The starting design was a 66-residue minibinder against the probable GTP-binding protein EngB from Ruegeria pomeroyi. All structures and binding changes described here were predicted by computation, and none was measured.

Target sequence: MTALPFPVAEEPDAFTAETGRKLFAGPSEFVKGVVAMSGLPPADRVEVCFAGRSNVGKSSLINALTGTKGLARASNTPGRTQEINFFTQGPELYLVDLPGYGYANAPLKVVEKWQKLLKQYLSGRQTLRRAFVLIDARHGVKAVDDEIMKLLDTSAVTFQCVLTKADKVKAAERDKVLAQVRAALAKHPAAYPEIVLTSSEKGDGIATLRSIIAHLE

Starting binder: MKVEIEFMTFEEAKEKLGLKEIEEISSRREHRIYRAKTKDGEKVTVTDFPEYLRGRGPAVVIQYED

Predicted starting complex, target first:
Amino acid sequence: MTALPFPVAEEPDAFTAETGRKLFAGPSEFVKGVVAMSGLPPADRVEVCFAGRSNVGKSSLINALTGTKGLARASNTPGRTQEINFFTQGPELYLVDLPGYGYANAPLKVVEKWQKLLKQYLSGRQTLRRAFVLIDARHGVKAVDDEIMKLLDTSAVTFQCVLTKADKVKAAERDKVLAQVRAALAKHPAAYPEIVLTSSEKGDGIATLRSIIAHLE
Amino acid sequence: MKVEIEFMTFEEAKEKLGLKEIEEISSRREHRIYRAKTKDGEKVTVTDFPEYLRGRGPAVVIQYED
Repeated sequence: MTALPFPVAEEPDAFTAETGRKLFAGPSEFVKGVVAMSGLPPADRVEVCFAGRSNVGKSSLINALTGTKGLARASNTPGRTQEINFFTQGPELYLVDLPGYGYANAPLKVVEKWQKLLKQYLSGRQTLRRAFVLIDARHGVKAVDDEIMKLLDTSAVTFQCVLTKADKVKAAERDKVLAQVRAALAKHPAAYPEIVLTSSEKGDGIATLRSIIAHLE
Repeated sequence: MKVEIEFMTFEEAKEKLGLKEIEEISSRREHRIYRAKTKDGEKVTVTDFPEYLRGRGPAVVIQYED
């Protein structure tokens, strides 16, 4: 019997959740901002990255995951949004904050430079286990999100869709957005077949996402 | 595009669908991506997730081309 693809992830049971809780109870520290492949820290531990349109709530999600106020900052300073920011979570995990994308007025050469750096990172980073692609639950997948998903497909990086700000939509609107997101994900073979719903403000989905990350090898 | 998920190994999916002309187009730690045809001649992309859902066994995602 075939199952419906891209179900919403259920909250973990207490035992499964404890592994995630332990990982994220440890210290979170900024390591460095990277503007070129030569600056990457050693590829010596499990690594996950976070991608999303500017203002999707990526910094808020990272701060909620780590329980660290102000660890990641919103990308509202031009030029500085082009860094790949590395954080440690305990001794065995890198959290990687990719530059936000989809600036309405970004020059073509700036967009191409971001895409080239991202492609180099995604293709070359052996320890990267999963990319979390953040989608605003109010808007769904946009064309620029789809382009990033195509890049993840061609880079062979497993990616998982995370809907942010899910508390901002009523159930009927959420069902419509989920249908749109599932239709978009169906085009992408690298899409992990489970969606996470989150609200950083209310903490919904944070234990689920912690659990997912903690079980990566 | 029609998409299905099956909770089975790639070898089991291969038998179930009668996959032929199988080409591995991508391989990484978390997944392998194949192009193939079913026994009925349908072109498919199959993504094999050996450690689906926090290590709770395998899954394959089958994308049928229109």

The binder laid its strands across the target's Pro189–Pro193 loop. Its first strand met the target's N-terminus, binder residues 28–31 sat near target Ala156 and Thr158, and binder Arg54 reached from a loop to the target's C-terminal helix.

## Trial 1: R54Y, R56K, Q63M

Binder Arg54 hydrogen-bonded to target Ser211 and touched His215. Binder Gln63 bonded to the backbone of target Ala186 and touched Pro189, while binder Arg56 had no steady partner.

The variant was predicted to bind more tightly and became the current lead. Tyr54 lay against target Thr16, Ser211, Ile212 and His215, and Met63 against Ala186, His188 and Pro189. Broader nonpolar contact probably outweighed the lost hydrogen bonds, though no mutation was tested alone.

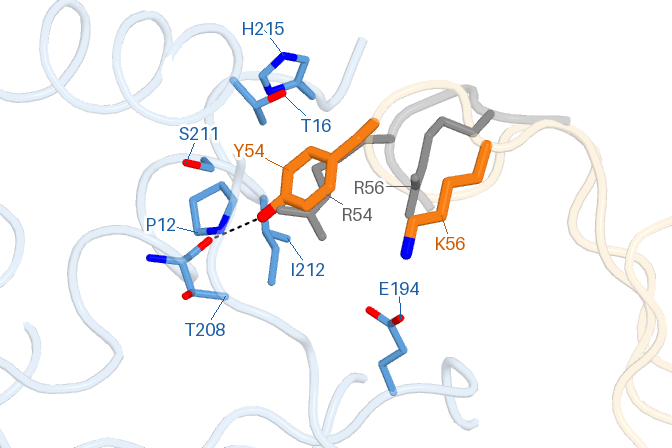
R54Y and R56K near target Thr16, Ser211, Ile212 and His215, with old side chains gray, new ones orange and target residues blue. Each close-up shows one of several predicted models, with close polar atoms joined by dashes; the text goes by what most predictions agree on, which may be fewer bonds.

## Trial 2: E4N, E30L, Y52F

In the current lead, Glu4 touched target Thr2, Glu30 touched Arg129 and Thr158, and Tyr52 lay along Tyr192–Glu194, hydrogen-bonding to Glu194.

These mutations were predicted to weaken binding and were dropped. The binder adopted a different pose in which none of the new residues held a contact. Leucine may have suited the basic surroundings of position 30 poorly, but the rearrangement obscured the cause.

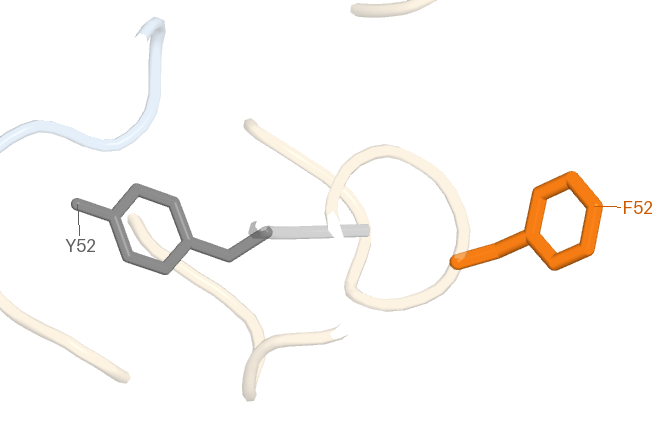
Y52F with the old binder laid onto the new pose, and no target residue close enough to draw.

## Trial 3: M1I, I33M, T45V

Binder Met1 grazed target Ala186, while binder Ile33 and Thr45 both rested on Pro189.

Predicted binding was much weaker, so the current lead stayed. Ile1 touched target Ala186 and Lys187, Met33 and Val45 kept Pro189, and Met33 added Ala156. Binder Arg28 lost its bond to the target's Arg125 backbone, but the contacts did not explain so large a decline.

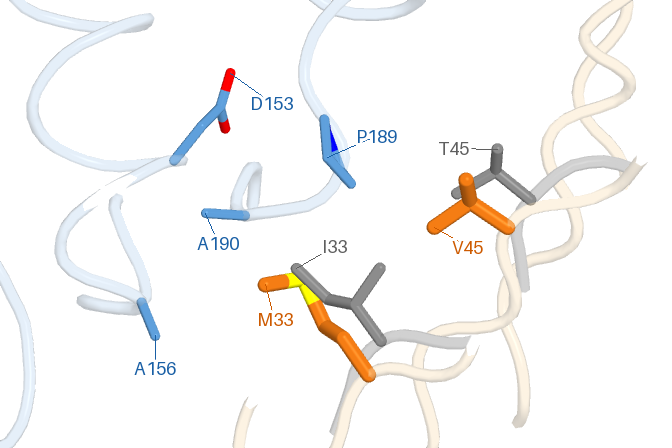
I33M and T45V beside target Ala156, Pro189 and Ala190.

## Trial 4: E30D, I33W, K56H

Binder Glu30 sat against target Arg129 and Thr158, and binder Ile33 against Pro189. The binder's Lys56 made no lasting contact.

This version was predicted to bind more weakly and was set aside. Asp30 and Trp33 kept the same partners, and His56 found none. Tryptophan may have been too bulky beside Pro189, although the contacts showed no clear cause.

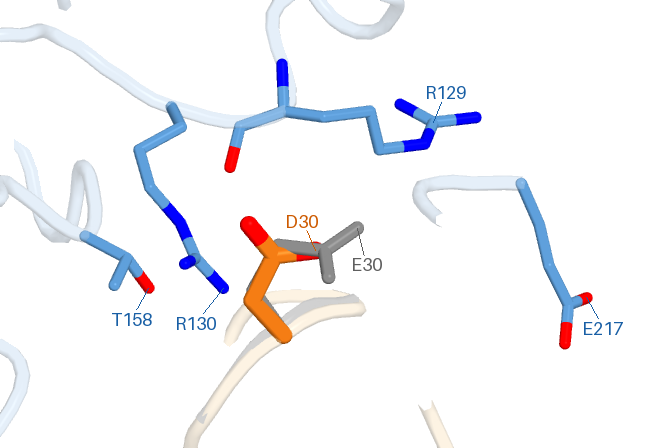
E30D among target Arg129, Arg130, Thr158 and Glu217.

## Trial 5: E51K, Y54R, K56R, M63E

Binder Glu51 and Lys56 had no steady partners. Binder Tyr54 covered target Thr16 and the C-terminal helix, and Met63 met target Ala186, His188 and Pro189.

The set was predicted to weaken binding sharply and was discarded. Lys51 formed a salt bridge with target Glu217 and both arginines made hydrogen bonds, but Arg54 lacked tyrosine's contact with Ile212, and Glu63 only skimmed its site. Placing charges on these two packing surfaces plausibly cost more than the polar contacts returned.

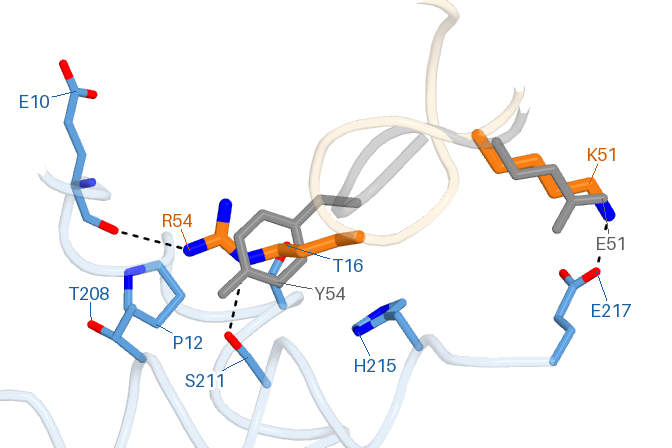
Y54R and E51K with target Glu10, Thr16, Ser211, His215 and Glu217.

## Trial 6: T9S, R28K, F49Y

Binder Thr9 held no target contact. Binder Arg28 touched target Ala156 and bonded to the backbones of Leu122, Arg125 and Ser155, while the binder's Phe49 lay on Tyr192 and Pro193.

The variant was predicted to bind far more weakly and was not kept. Lys28 retained only Ala156. Tyr49 preserved the ring's contacts and bonded to the backbone of target Ala191, but binder His31 lost its packing against Ala156 and Val157. Accommodating the hydroxyl may have been costly, though its effect was not isolated.

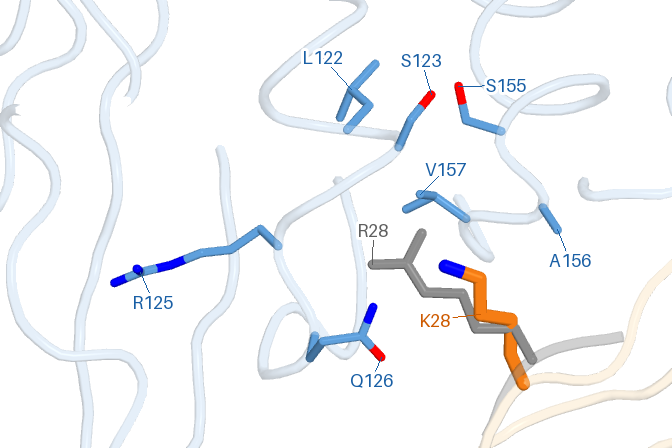
R28K near target Leu122, Arg125, Ser155 and Ala156.

## Trial 7: R28K, R29P, L53G

Binder Arg28 held those same backbone bonds, and its neighbour Arg29 bonded to the backbone of target Glu217 while lying near the like-charged Arg129. Binder Leu53 used its own backbone to bond to target Tyr192.

Predicted binding was about the same, and the current lead was retained. Lys28 touched only Ala156, Pro29 had no steady partner, and Gly53 kept the backbone bond, which needs no side chain. Either the arginine contacts mattered little, or relief of charge repulsion offset their loss.

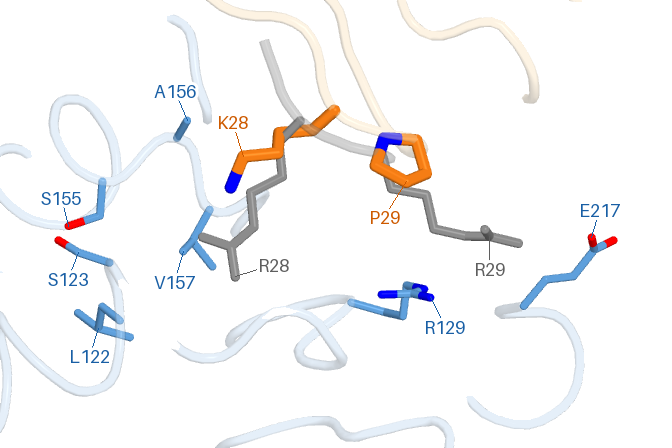
R28K and R29P with target Arg129, Ser155, Ala156 and Glu217.

## Trial 8: Y52K

Binder Tyr52 lay along target Tyr192, Pro193 and Glu194, with a hydrogen bond to the glutamate.

The mutation left predicted binding essentially unchanged and was not adopted. Lys52 merely brushed Tyr192, while binder Leu53 and Tyr54 picked up target Pro193 and Pro7, respectively. The ring seemed dispensable here, perhaps because its neighbours compensated.

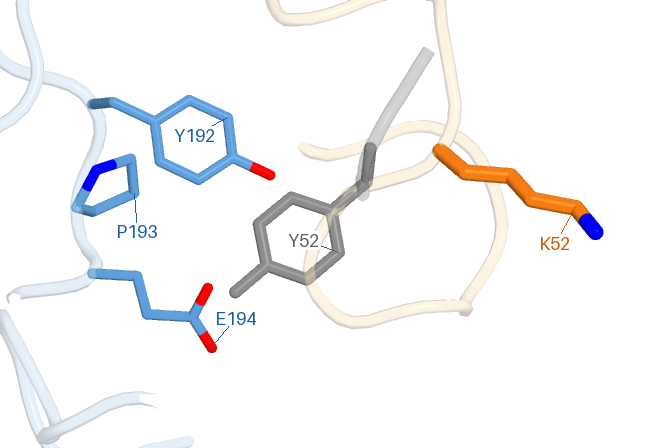
Y52K beside target Tyr192, Pro193 and Glu194.

## Trial 9: F49W

Phe49, on the binder's fourth strand, touched target Tyr192 and Pro193.

Tryptophan was predicted to strengthen binding, and this design became the current lead. Trp49 kept both contacts and extended to target Thr158, Ala190 and Ala191. The larger ring probably filled the space between the target's strand and loop more fully. The gain came even though binder Arg28 lost its bonds to target Leu122 and Arg125.

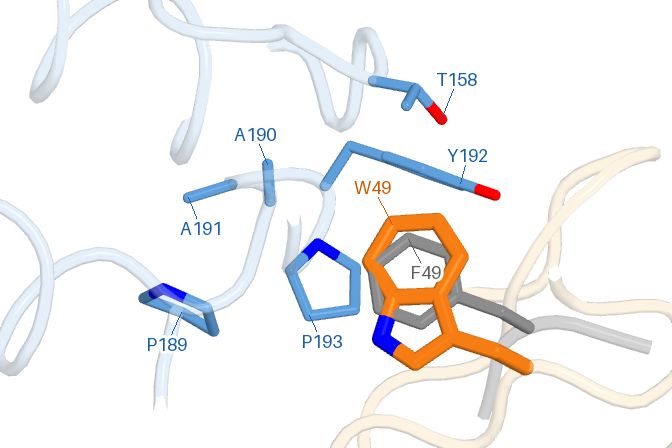
F49W with target Thr158 and the Pro189–Pro193 loop.

## Trial 10: M1E, R28Y, Y52W, M63I

Binder Met1 touched target Lys187, and Arg28 bonded to the target backbone at Ser155 and Ala156. Binder Tyr52 rested on Tyr192 and Pro193, and Met63 spanned target Ala186–Pro189.

Together the mutations were predicted to weaken binding greatly, and they were rejected. The binder could not be placed reliably, so no contact could be blamed.

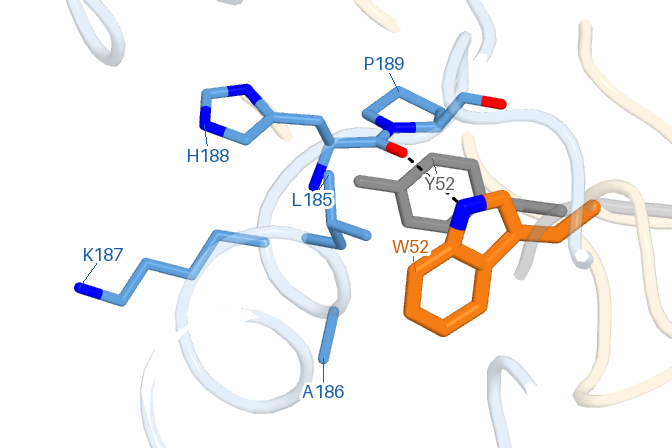
Y52W with the old binder laid onto the new pose, showing target Leu185–Pro189.

## Trial 11: S26A, R28K, E51K, G57T

On the binder's second strand, Ser26 grazed target Ala156, and Arg28 bonded to the backbones of Ser155 and Ala156. Binder loop residues Glu51 and Gly57 had no stable contacts.

The resulting design was predicted to bind more tightly and took over as the current lead. Ala26 still grazed Ala156, Lys28 touched it without the hydrogen bonds, and Thr57 stayed free. Lys51 formed a salt bridge with target Glu217, and the binder's existing Lys56 gained one with Asp13. Better charge pairing was a likely contributor, though the four mutations were not separated.

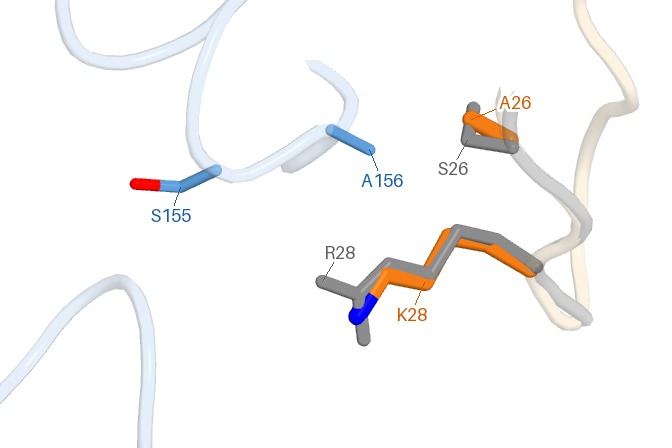
R28K and S26A beside target Ser155 and Ala156.

## Trial 12: I5M, H31L, W49I, L53D

Binder Ile5 touched target Ala3, Pro5 and Pro193, and His31 hydrogen-bonded to target Thr158. Binder Trp49 bridged Thr158 and Ala190–Pro193, while the Leu53 backbone bonded to target Tyr192.

Weaker binding was predicted, and the current lead stood. Met5 made a backbone bond to Ala3, but Leu31 lost the Thr158 hydrogen bond, Ile49 reached only Pro193, and Asp53 scarcely met Tyr192. Reduced coverage of the loop and lost bonding to Thr158 probably both contributed.

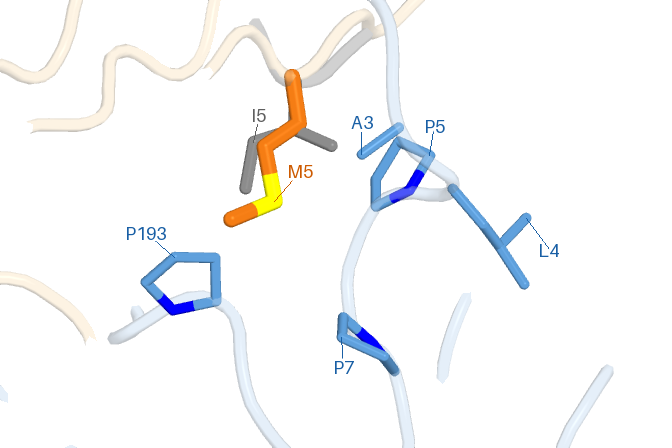
I5M near target Ala3, Pro5 and Pro193.

## Trial 13: M1N, E30S, W49T, Y52H

Binder Met1 lightly contacted target Ala186 and Lys187, and Glu30 paired with target Arg130 and bonded to Thr158. Binder Trp49 and Tyr52 both covered Tyr192 and Pro193.

This variant was predicted to bind much more weakly and was abandoned. No dependable pose emerged. Removing the large ring and the salt bridge together was a plausible cause, with no contacts available to check it.

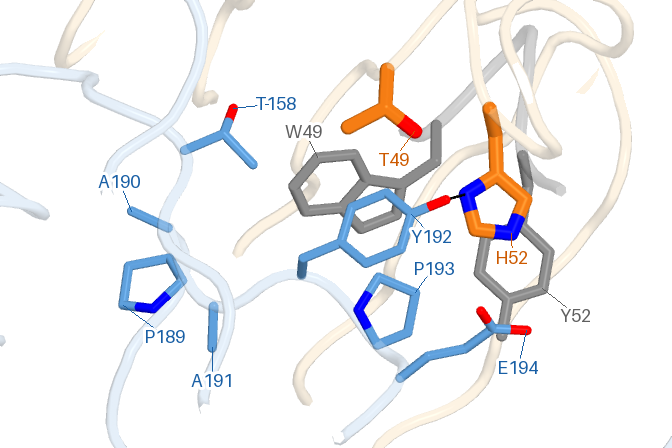
Y52H and W49T with the old binder laid onto the new pose, showing target Thr158 and Pro189–Glu194.

## Trial 14: K28N, W49F, Y52K

Binder Lys28 touched target Ala156, and Trp49 stretched from target Thr158 to Pro193. Binder Tyr52 lay on Tyr192 and Pro193, bonding to the latter's backbone.

The mutations were predicted to weaken binding substantially and were not carried forward. Asn28 gained hydrogen bonds to Ala156 and Thr158, but Phe49 reached only Tyr192 and Pro193, and Lys52 disengaged. Since Phe49 with Lys52 had been tolerated in trial 8, the size of the loss may have depended on Asn28 or the other intervening changes.

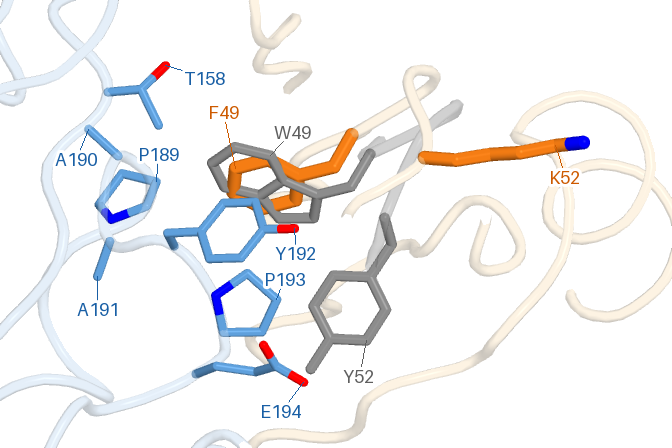
W49F and Y52K with target Thr158, Tyr192 and Pro193.

## Trial 15: V3I, E6F, H31L, Y52K

Binder Val3 touched target Pro5 and Ala186, while binder Glu6 had no steady partner. The binder's His31 and Tyr52 hydrogen-bonded to target Thr158 and the Pro193 backbone, respectively.

Binding was predicted to be far weaker, leaving the current lead in place. The pose shifted, with Ile3 meeting target Ala3, Phe6 and Ala186, and the binder's own Phe6 and Lys52 unengaged. Leu31 touched target Val157 and Thr158, but neither it nor binder Glu30 bonded to Thr158. The same loss in trial 12 suggested that this threonine preferred polar partners.

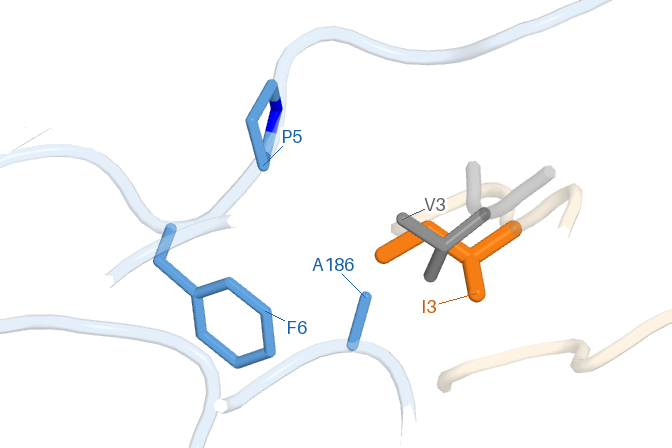
V3I beside target Pro5, Phe6 and Ala186.

## The final design and what the target favored

The best design came from trial 11 and carried S26A, R28K, F49W, E51K, R54Y, R56K, G57T and Q63M. It was predicted to bind far more tightly than the start, with a confidently modelled interface.

Final binder: MKVEIEFMTFEEAKEKLGLKEIEEIASKREHRIYRAKTKDGEKVTVTDWPKYLYGKTPAVVIMYED

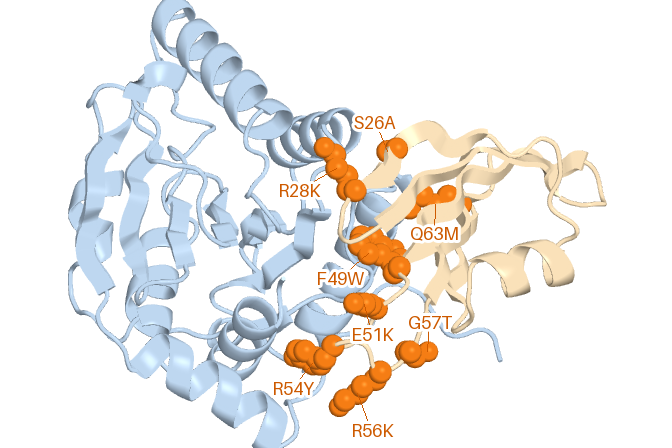
The final complex, with the target pale blue, the binder pale orange and side chains that differ from the start as orange spheres.

The predictions favored broad, mostly nonpolar coverage of the target's Pro189–Pro193 loop. Tryptophan at binder position 49 was the best-supported choice, being the only gain isolated by a single mutation. Binder Ile33 and Thr45 against Pro189, and Ile5 and Val61 against Pro193, completed that surface. Grouped mutations supported tyrosine at binder position 54 against the target's C-terminal helix, and methionine at 63 near target Ala186.

Around this core, the predictions favored polar partners: binder Glu30 and His31 for target Arg130 and Thr158, and binder lysines at 51 and 56 for target Glu217 and Asp13. Binder position 28 did not require arginine, and Tyr52 was replaceable alone, although every combination that changed it fared worse. The changes to avoid, all judged in combinations, were smaller side chains or tyrosine at 49, leucine at 31, loss of glutamate at 30, bulkier residues at 33, and charges at 54 and 63.